The site on this superoxide dismutase poses a mixed chemical problem: a binder has to cover an aromatic and aliphatic patch, get past a histidine, and deal with a cluster of glutamates just beyond it. All structures and binding changes here came from a structure prediction model's assessment of each interface, not from measurement.

Target sequence: MKIFYSLLICTVLSIVMQSSQAHCQIPCGIYDDLMRIHMMEEHVVTIEKSIKKLAEKPNQNQAIRWVMSKDSHADQLSEIVTYYFMTQRIKPSMPDYAKKLGLLHEILVASMKAKQEADLKHVKTLNELIHAFEHAYLGEAHQH

Starting binder: SEIEYLRHPLRQFQEFFRLYRRRERANPGTPEGEQARRRRRRVQKFMQFVRADLQVAEAQAAS

The predicted pose of the binder on its target:
């Protein structure tokens, strides 16, 4: 009787230890994902500021600098979407794979439109799309 | 080590937390301030997760 309980306890502890070890490998990739979402959001804040400054009708030199800032941050946002999420993080085996890629593609299109036209509607669209992507992608990671 | 690996995102989240708190305080009662408040709360939650993982990693290293 006592020997049987000792063998059972050792078996259960071995299973629990294996599960615990597997959990230690996941958090680092999730935190990189969270950081990249925050970076994308800050690029949108800079795009918005640039558009608002352009609406104040600055002199030609200042206007060129705000357009360059807007376009540079739109490009940096698009680089995160393509080189980080689309190529490294979104796998065909994931739940809602097509939805996640669709949201990322919509972000790229909105980013391109924000470069083509200094209009706050593109900032609104970018914020809504990034929020939707975060919910679809990181909502699972937040539950751990 | 896992401890050093977790400290980097914690420092980055702390920087975002301070940024959002400053932005929130500078923009009271505005859409910008409310956005900063929501993002500050979200980062604070992420910091709690990283700290919990650090506690586990520190306990494992001490054994």
């Amino acid at each position: 009787m006592k020997i049987f309980y000792s063998l059972l306890i050792c078996t259960v502890l071995s299973i629990v230890m294996q599960s615990s070890q597997a959990h230690c490998q996941i958090p680092c990739g999730i935190y990189d994902d969270l950081m990249r979402i925050h970076m994308m959001e800050e690029h949108v804040v800079t795009i918005e500021k640039s558009i608002k400054k352009l609406a104040e009708k600055p002199n030609q030199n200042q206007a060129i600098r705000w357009v360059m800032s807007k376009d540079s941050h739109a490009d940096q946002l698009s680089e995160i979407v393509t080189y980080y999420f689309m190529t490294q993080r979104i796998k065909p085996s994931m739940p809602d794979y097509a939805k996640k890629l669709g949201l990322l593609h919509e972000i790229l299109v909105a980013s391109m439109k924000a470069k083509q036209e200094a209009d706050l509607k593109h900032v609104k669209t970018l914020n809504e799309l990034i929020h939707a992507f975060e919910h679809a992608y990181l909502g699972e990671a937040h539950q751990h | 080590s896992e401890i050093e690996y977790l400290r980097h995102p914690l420092r980055q989240f702390q920087e975002f937390f301070r940024l959002y708190r400053r932005r929130e305080r500078a923009n009271p009662g505005t859409p910008e301030g409310e956005q900063a408040r929501r993002r500050r709360r979200r980062v604070q939650k992420f910091m709690q997760f990283v700290r919990a993982d650090l506690q586990v990693a520190e306990a494992q290293a001490a054994s």

The binder was a 63-residue miniprotein with two helices facing the site. Its aromatic residues met target Y31, L34, M35 and H38, and its arginines met target E41, E42 and E134. Each mutant carried one or more binder swaps and was compared with the baseline, the best design up to then.

## Mutant 1: positions 21, 39 and 49

The swaps were R to E at position 21, R to Q at position 39 and F to E at position 49. R21 had no steady partner, R39 engaged target E41 and N127, and F49 touched target Y31 and H144. Computed binding went down sharply. No reliable pose emerged, and the blame could not be assigned to one swap.

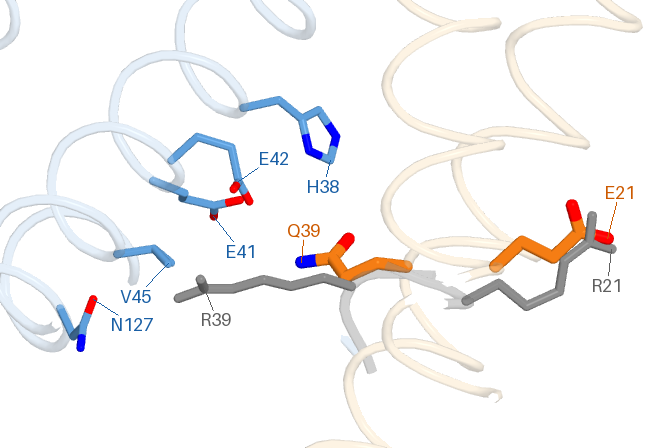
R to Q at position 39 and R to E at position 21, with old side chains gray, new ones orange, and target residues including E41 and N127 blue. The close-ups each come from a single predicted structure, whose polar contacts are dashed; the text goes by what most predictions agree on, which may be fewer bonds.

## Mutant 2: position 2

E to K at position 2 reversed a charge that only grazed target C24. It was expected to hurt. The lysine brushed target H23, and binder R42 gained a hydrogen bond to target H38, neither of which explained the loss.

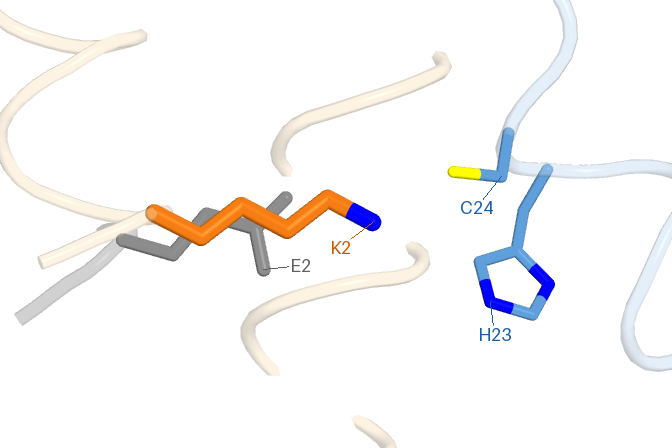
E to K at position 2 near target H23 and C24, with the old binder overlaid on the new pose.

## Mutant 3: position 6

L to P at position 6 replaced a leucine resting on target Y31. The mutant was predicted to bind more weakly. Proline made no lasting contact and the binder shifted, gaining some packing elsewhere but losing the hydrogen bond from its D53 to target Y31 and the salt bridge from its R42 to target E134. Lacking an amide hydrogen, proline may also have disturbed the first helix.

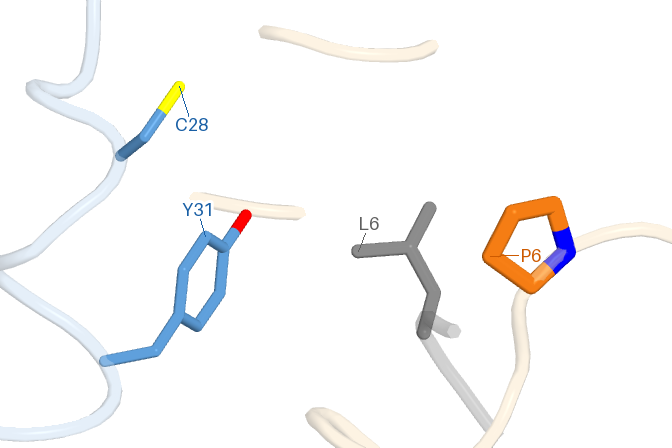
L to P at position 6, with target C28 and Y31.

## Mutant 4: position 20

Y to F at position 20 removed the hydroxyl from a tyrosine that both lay against target H38 and hydrogen-bonded to it. This was predicted to be very damaging, and the binder could not be placed confidently. Since the ring was kept, the hydrogen bond was probably important.

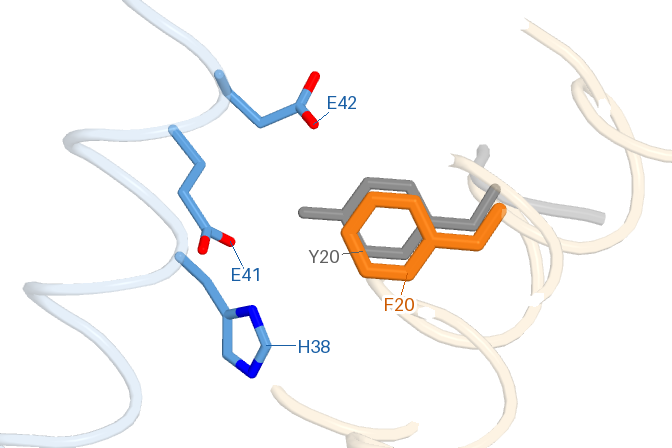
Y to F at position 20, with target H38, E41 and E42.

## Mutant 5: position 5

Y to I at position 5 took away a ring that leaned on target C28. Computed binding went down. Isoleucine found no steady partner, perhaps for lack of reach, and binder F49 lost its packing against target Y31.

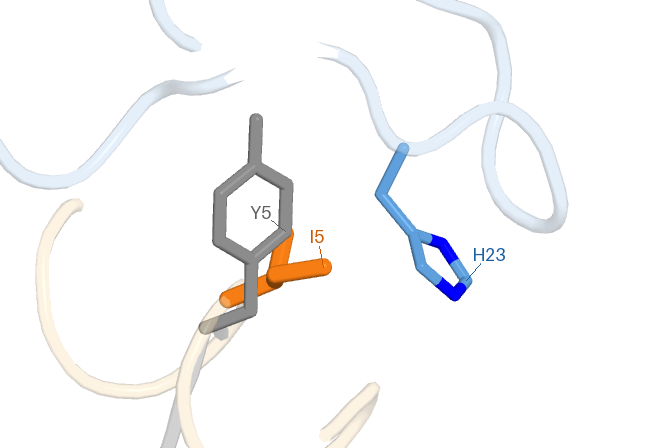
Y to I at position 5 near target H23, with the old binder overlaid on the new pose.

## Mutant 6: position 19

L to H at position 19 changed a leucine lying against target E42. The swap was expected to hurt badly, even though histidine hydrogen-bonded to that glutamate. A polar bond competing with water may have been a poor trade for leucine's packing and helix preference.

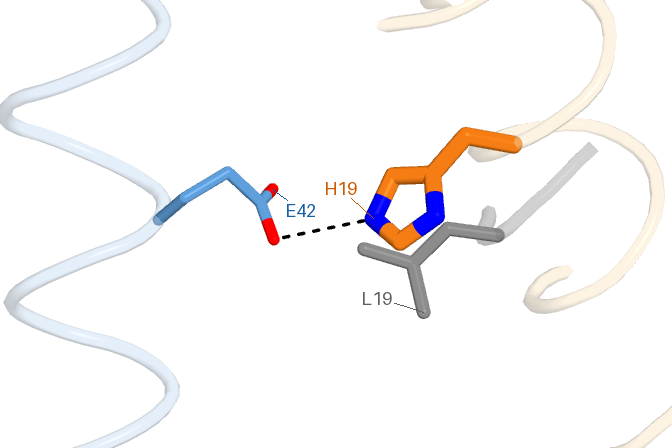
L to H at position 19, with target E42.

## Mutant 7: positions 2, 16 and 42

This mutant combined E to K at position 2, F to V at position 16 and R to A at position 42. E2 had skimmed target C24, F16 had covered target H38 and E42, and R42 had paired with target E41 and E134. Predicted binding was far weaker, with no dependable pose. Losing the ring and the salt bridges could each have added to the lysine's cost.

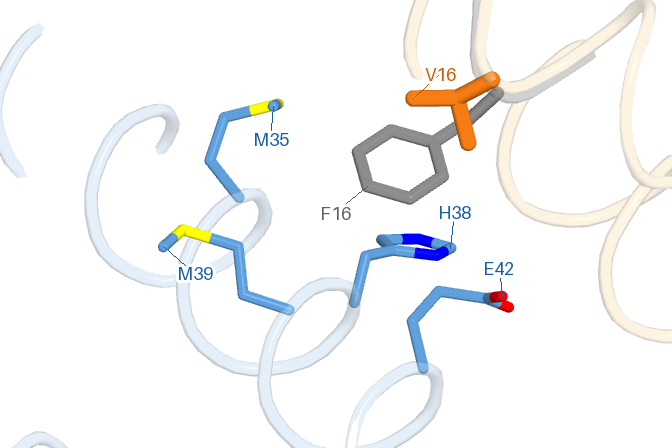
F to V at position 16, overlaid on the earlier pose, with target M35, H38, M39 and E42.

## Mutant 8: positions 20, 39 and 46

Next came Y to L at position 20, R to Q at position 39 and F to M at position 46. Their main target partners had been H38, E41 and L34, respectively. Computed binding fell steeply, leaving the pose uncertain. Leucine lacks the hydroxyl implicated by mutant 4, although the other swaps may have contributed.

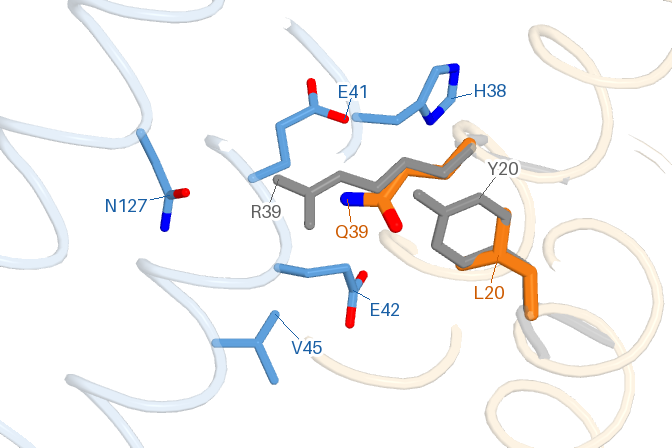
R to Q at position 39 and Y to L at position 20, overlaid on the earlier pose, with target H38 and E41.

## Mutant 9: position 39

R to E at position 39 replaced an arginine that formed a salt bridge with target E41 and a hydrogen bond with target N127. It was predicted to be highly damaging. There was no trustworthy pose, but repulsion from target E41 was a likely cause.

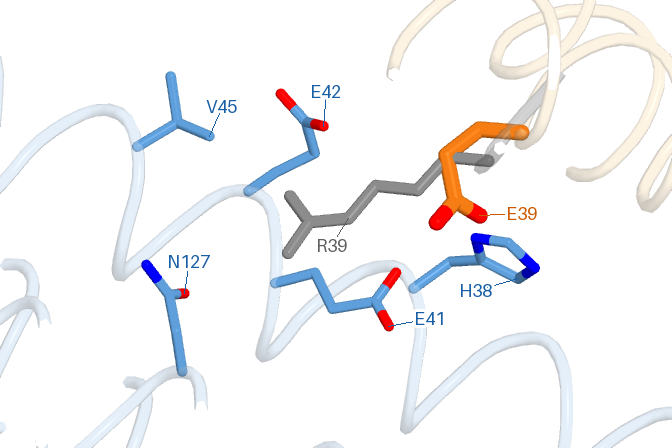
R to E at position 39, with target E41, E42 and N127.

## Mutant 10: position 35

Q to N at position 35 shortened a side chain in only faint contact with target V45 and N127. Computed binding dropped heavily, and no clear pose remained. The contacts did not explain this, though asparagine's low helix propensity might.

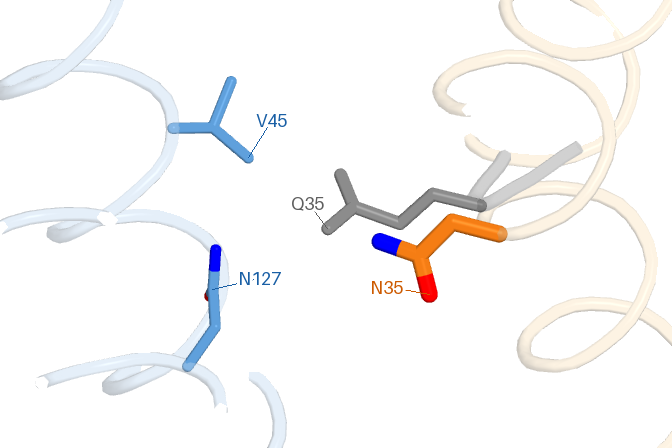
Q to N at position 35, with target V45 and N127.

## Mutant 11: position 39

R to L at position 39 put a hydrocarbon where arginine had engaged target E41 and N127. The mutant was predicted to bind much more weakly and could not be reliably positioned. Leucine presumably left those polar groups without a partner.

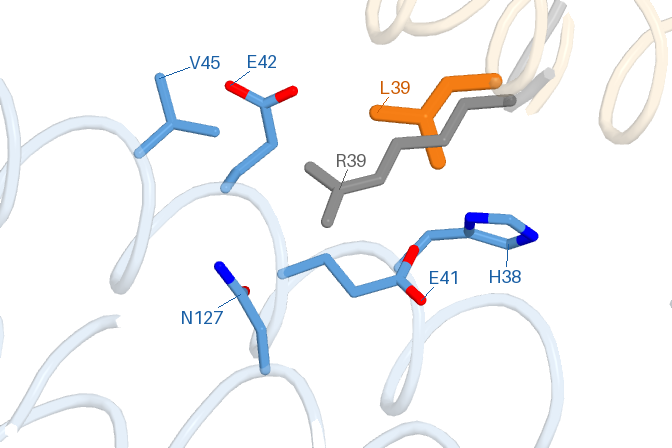
R to L at position 39, with target E41, V45 and N127.

## Mutant 12: positions 12, 39 and 46

Here the swaps were Q to S at position 12, R to Q at position 39 and F to H at position 46. Their main target contacts had been M35, E41 and L34, in that order. The mutant was predicted to bind more tightly, and all three swaps entered the baseline.

In a shifted pose, S12 still touched target M35 and Q39 hydrogen-bonded to target E41. H46 kept the contact with target L34 while adding packing and a hydrogen bond to target H38. Binder R42 also settled against that histidine, and binder E32 moved away from the like charge of target E48. A polar ring plausibly suited this border between greasy and charged surface, but no swap was tested alone.

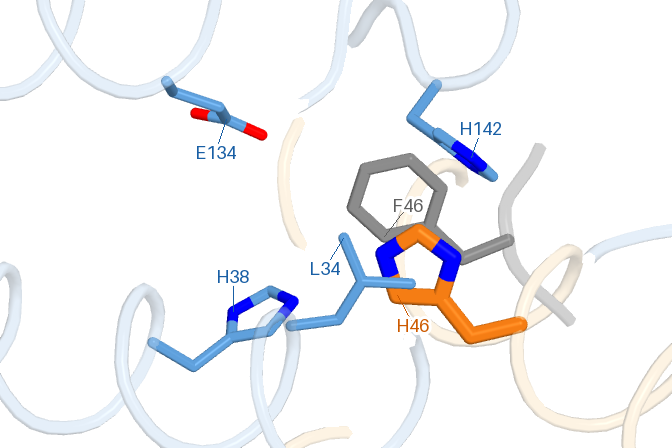
F to H at position 46, with target L34, H38, E134 and H142.

## Mutant 13: position 21

R to E at position 21 changed a residue with no steady target contact. It was predicted to be advantageous and was carried into the baseline. The glutamate also stayed off the interface, while binder F13 gained packing on target H38. The effect was probably indirect, perhaps through less repulsion within this arginine-rich stretch of the binder.

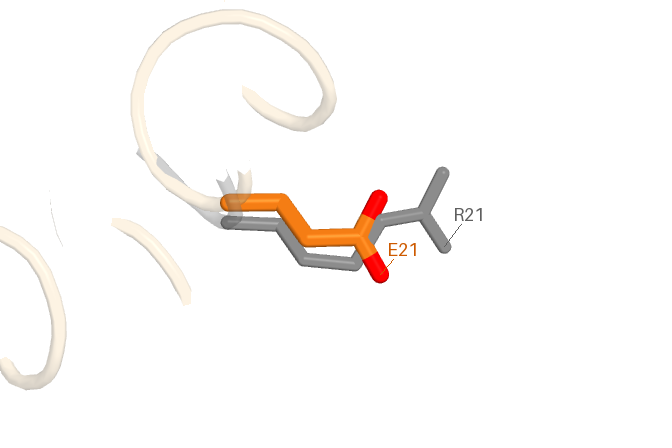
R to E at position 21, with no target residue close enough to draw.

## Mutant 14: position 49

F to E at position 49 altered a residue that met target Y31 through packing and a backbone hydrogen bond. The swap was predicted to be tolerated, with binding about unchanged, and was not kept. Glutamate preserved both contacts, suggesting that the ring was dispensable. Binder F13 lost its contact with target H38, and binder V50 its backbone hydrogen bond with target Y31, at no evident cost.

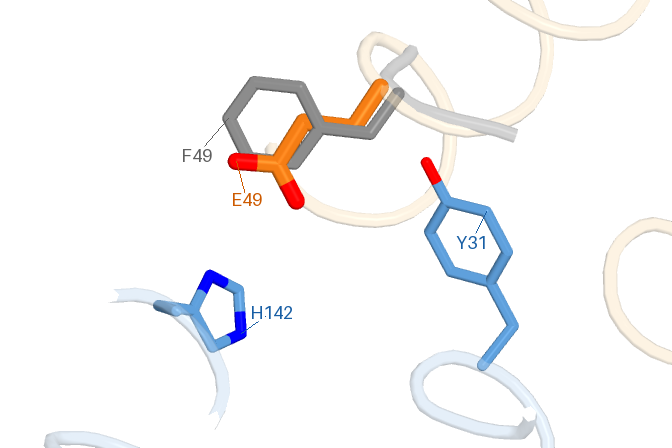
F to E at position 49, with target Y31 and H142.

## Mutant 15: position 52

A to E at position 52 added a charge where alanine had no regular target partner. It was expected to hurt. Glutamate found no partner either. Binder V50 lost its backbone hydrogen bond with target Y31, but that had also happened in mutant 14, so the cause stayed unclear.

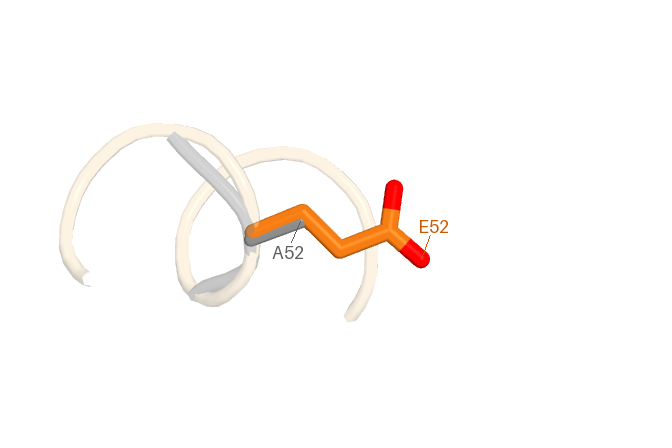
A to E at position 52, with the old binder overlaid on the new pose and no target residue in range.

## Mutant 16: position 42

R to D at position 42 replaced an arginine that lay on target H38 and bridged target E41 and E134. Computed binding went down by a wide margin. Aspartate held no steady contact, and binder H46 lost its hydrogen bond to target H38. A short acid was probably repelled by the two glutamates.

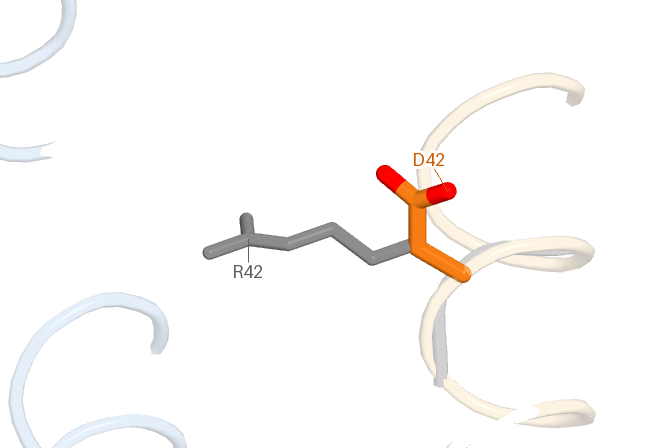
R to D at position 42, with the old binder overlaid on the new pose and no target residue near enough to show.

## Mutant 17: position 42

R to H at position 42 exchanged the same arginine, the partner of target H38, E41 and E134, for a ring. This was predicted to be severely damaging and gave no convincing pose. Shorter and mostly neutral, histidine probably could not replace the salt bridges.

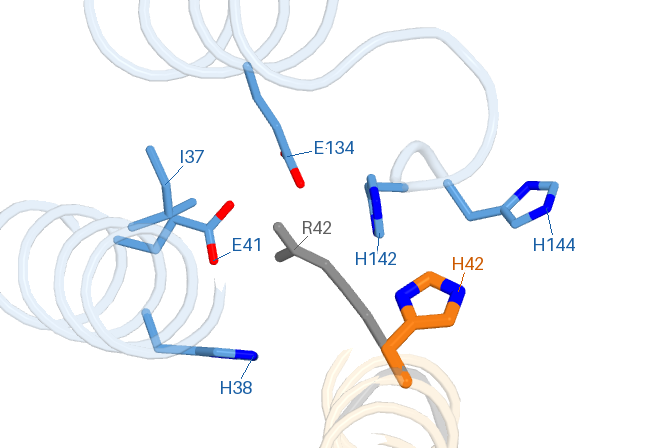
R to H at position 42, overlaid on the earlier pose, with target H38, E41 and E134.

## What this target wants

The best design was mutant 13, predicted to bind far more tightly than the start, with a confidently modelled interface. It carried Q to S at position 12, R to E at position 21, R to Q at position 39 and F to H at position 46.

Final binder: SEIEYLRHPLRSFQEFFRLYERRERANPGTPEGEQARRQRRRVQKHMQFVRADLQVAEAQAAS

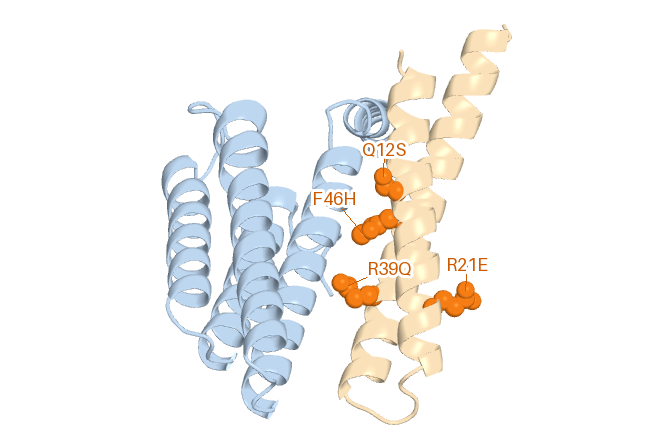
The final complex, with the target pale blue, the binder pale orange and side chains that differ from the start as orange spheres.

At the hydrophobic end, the predictions favored keeping binder Y5 against the target loop and binder L6 on target Y31. Binder P9, F13 and V50 helped cover that tyrosine, and binder D53 hydrogen-bonded to it, though those four were never varied. Around target H38, the favored design used rings: binder F16 for packing, and binder Y20 and H46 for both packing and hydrogen bonds. Of these, only Y20 was probed alone.

At the acidic end, the predictions favored binder R42 spanning target E41 and E134, and binder L19 against target E42, which also paired with binder R23. Binder position 39 appeared to need a hydrogen-bond donor for target E41, either arginine or glutamine, although glutamine did well only alongside binder S12 and H46.

The predictions argued against acids facing the glutamates, a leucine at binder position 39, histidine at binder position 19 or 42, and poor helix formers at binder positions 6 and 35. Elsewhere on the binder, an added acid had to be judged site by site: it was expected to help at position 21, make little difference at 49 and hurt at 52.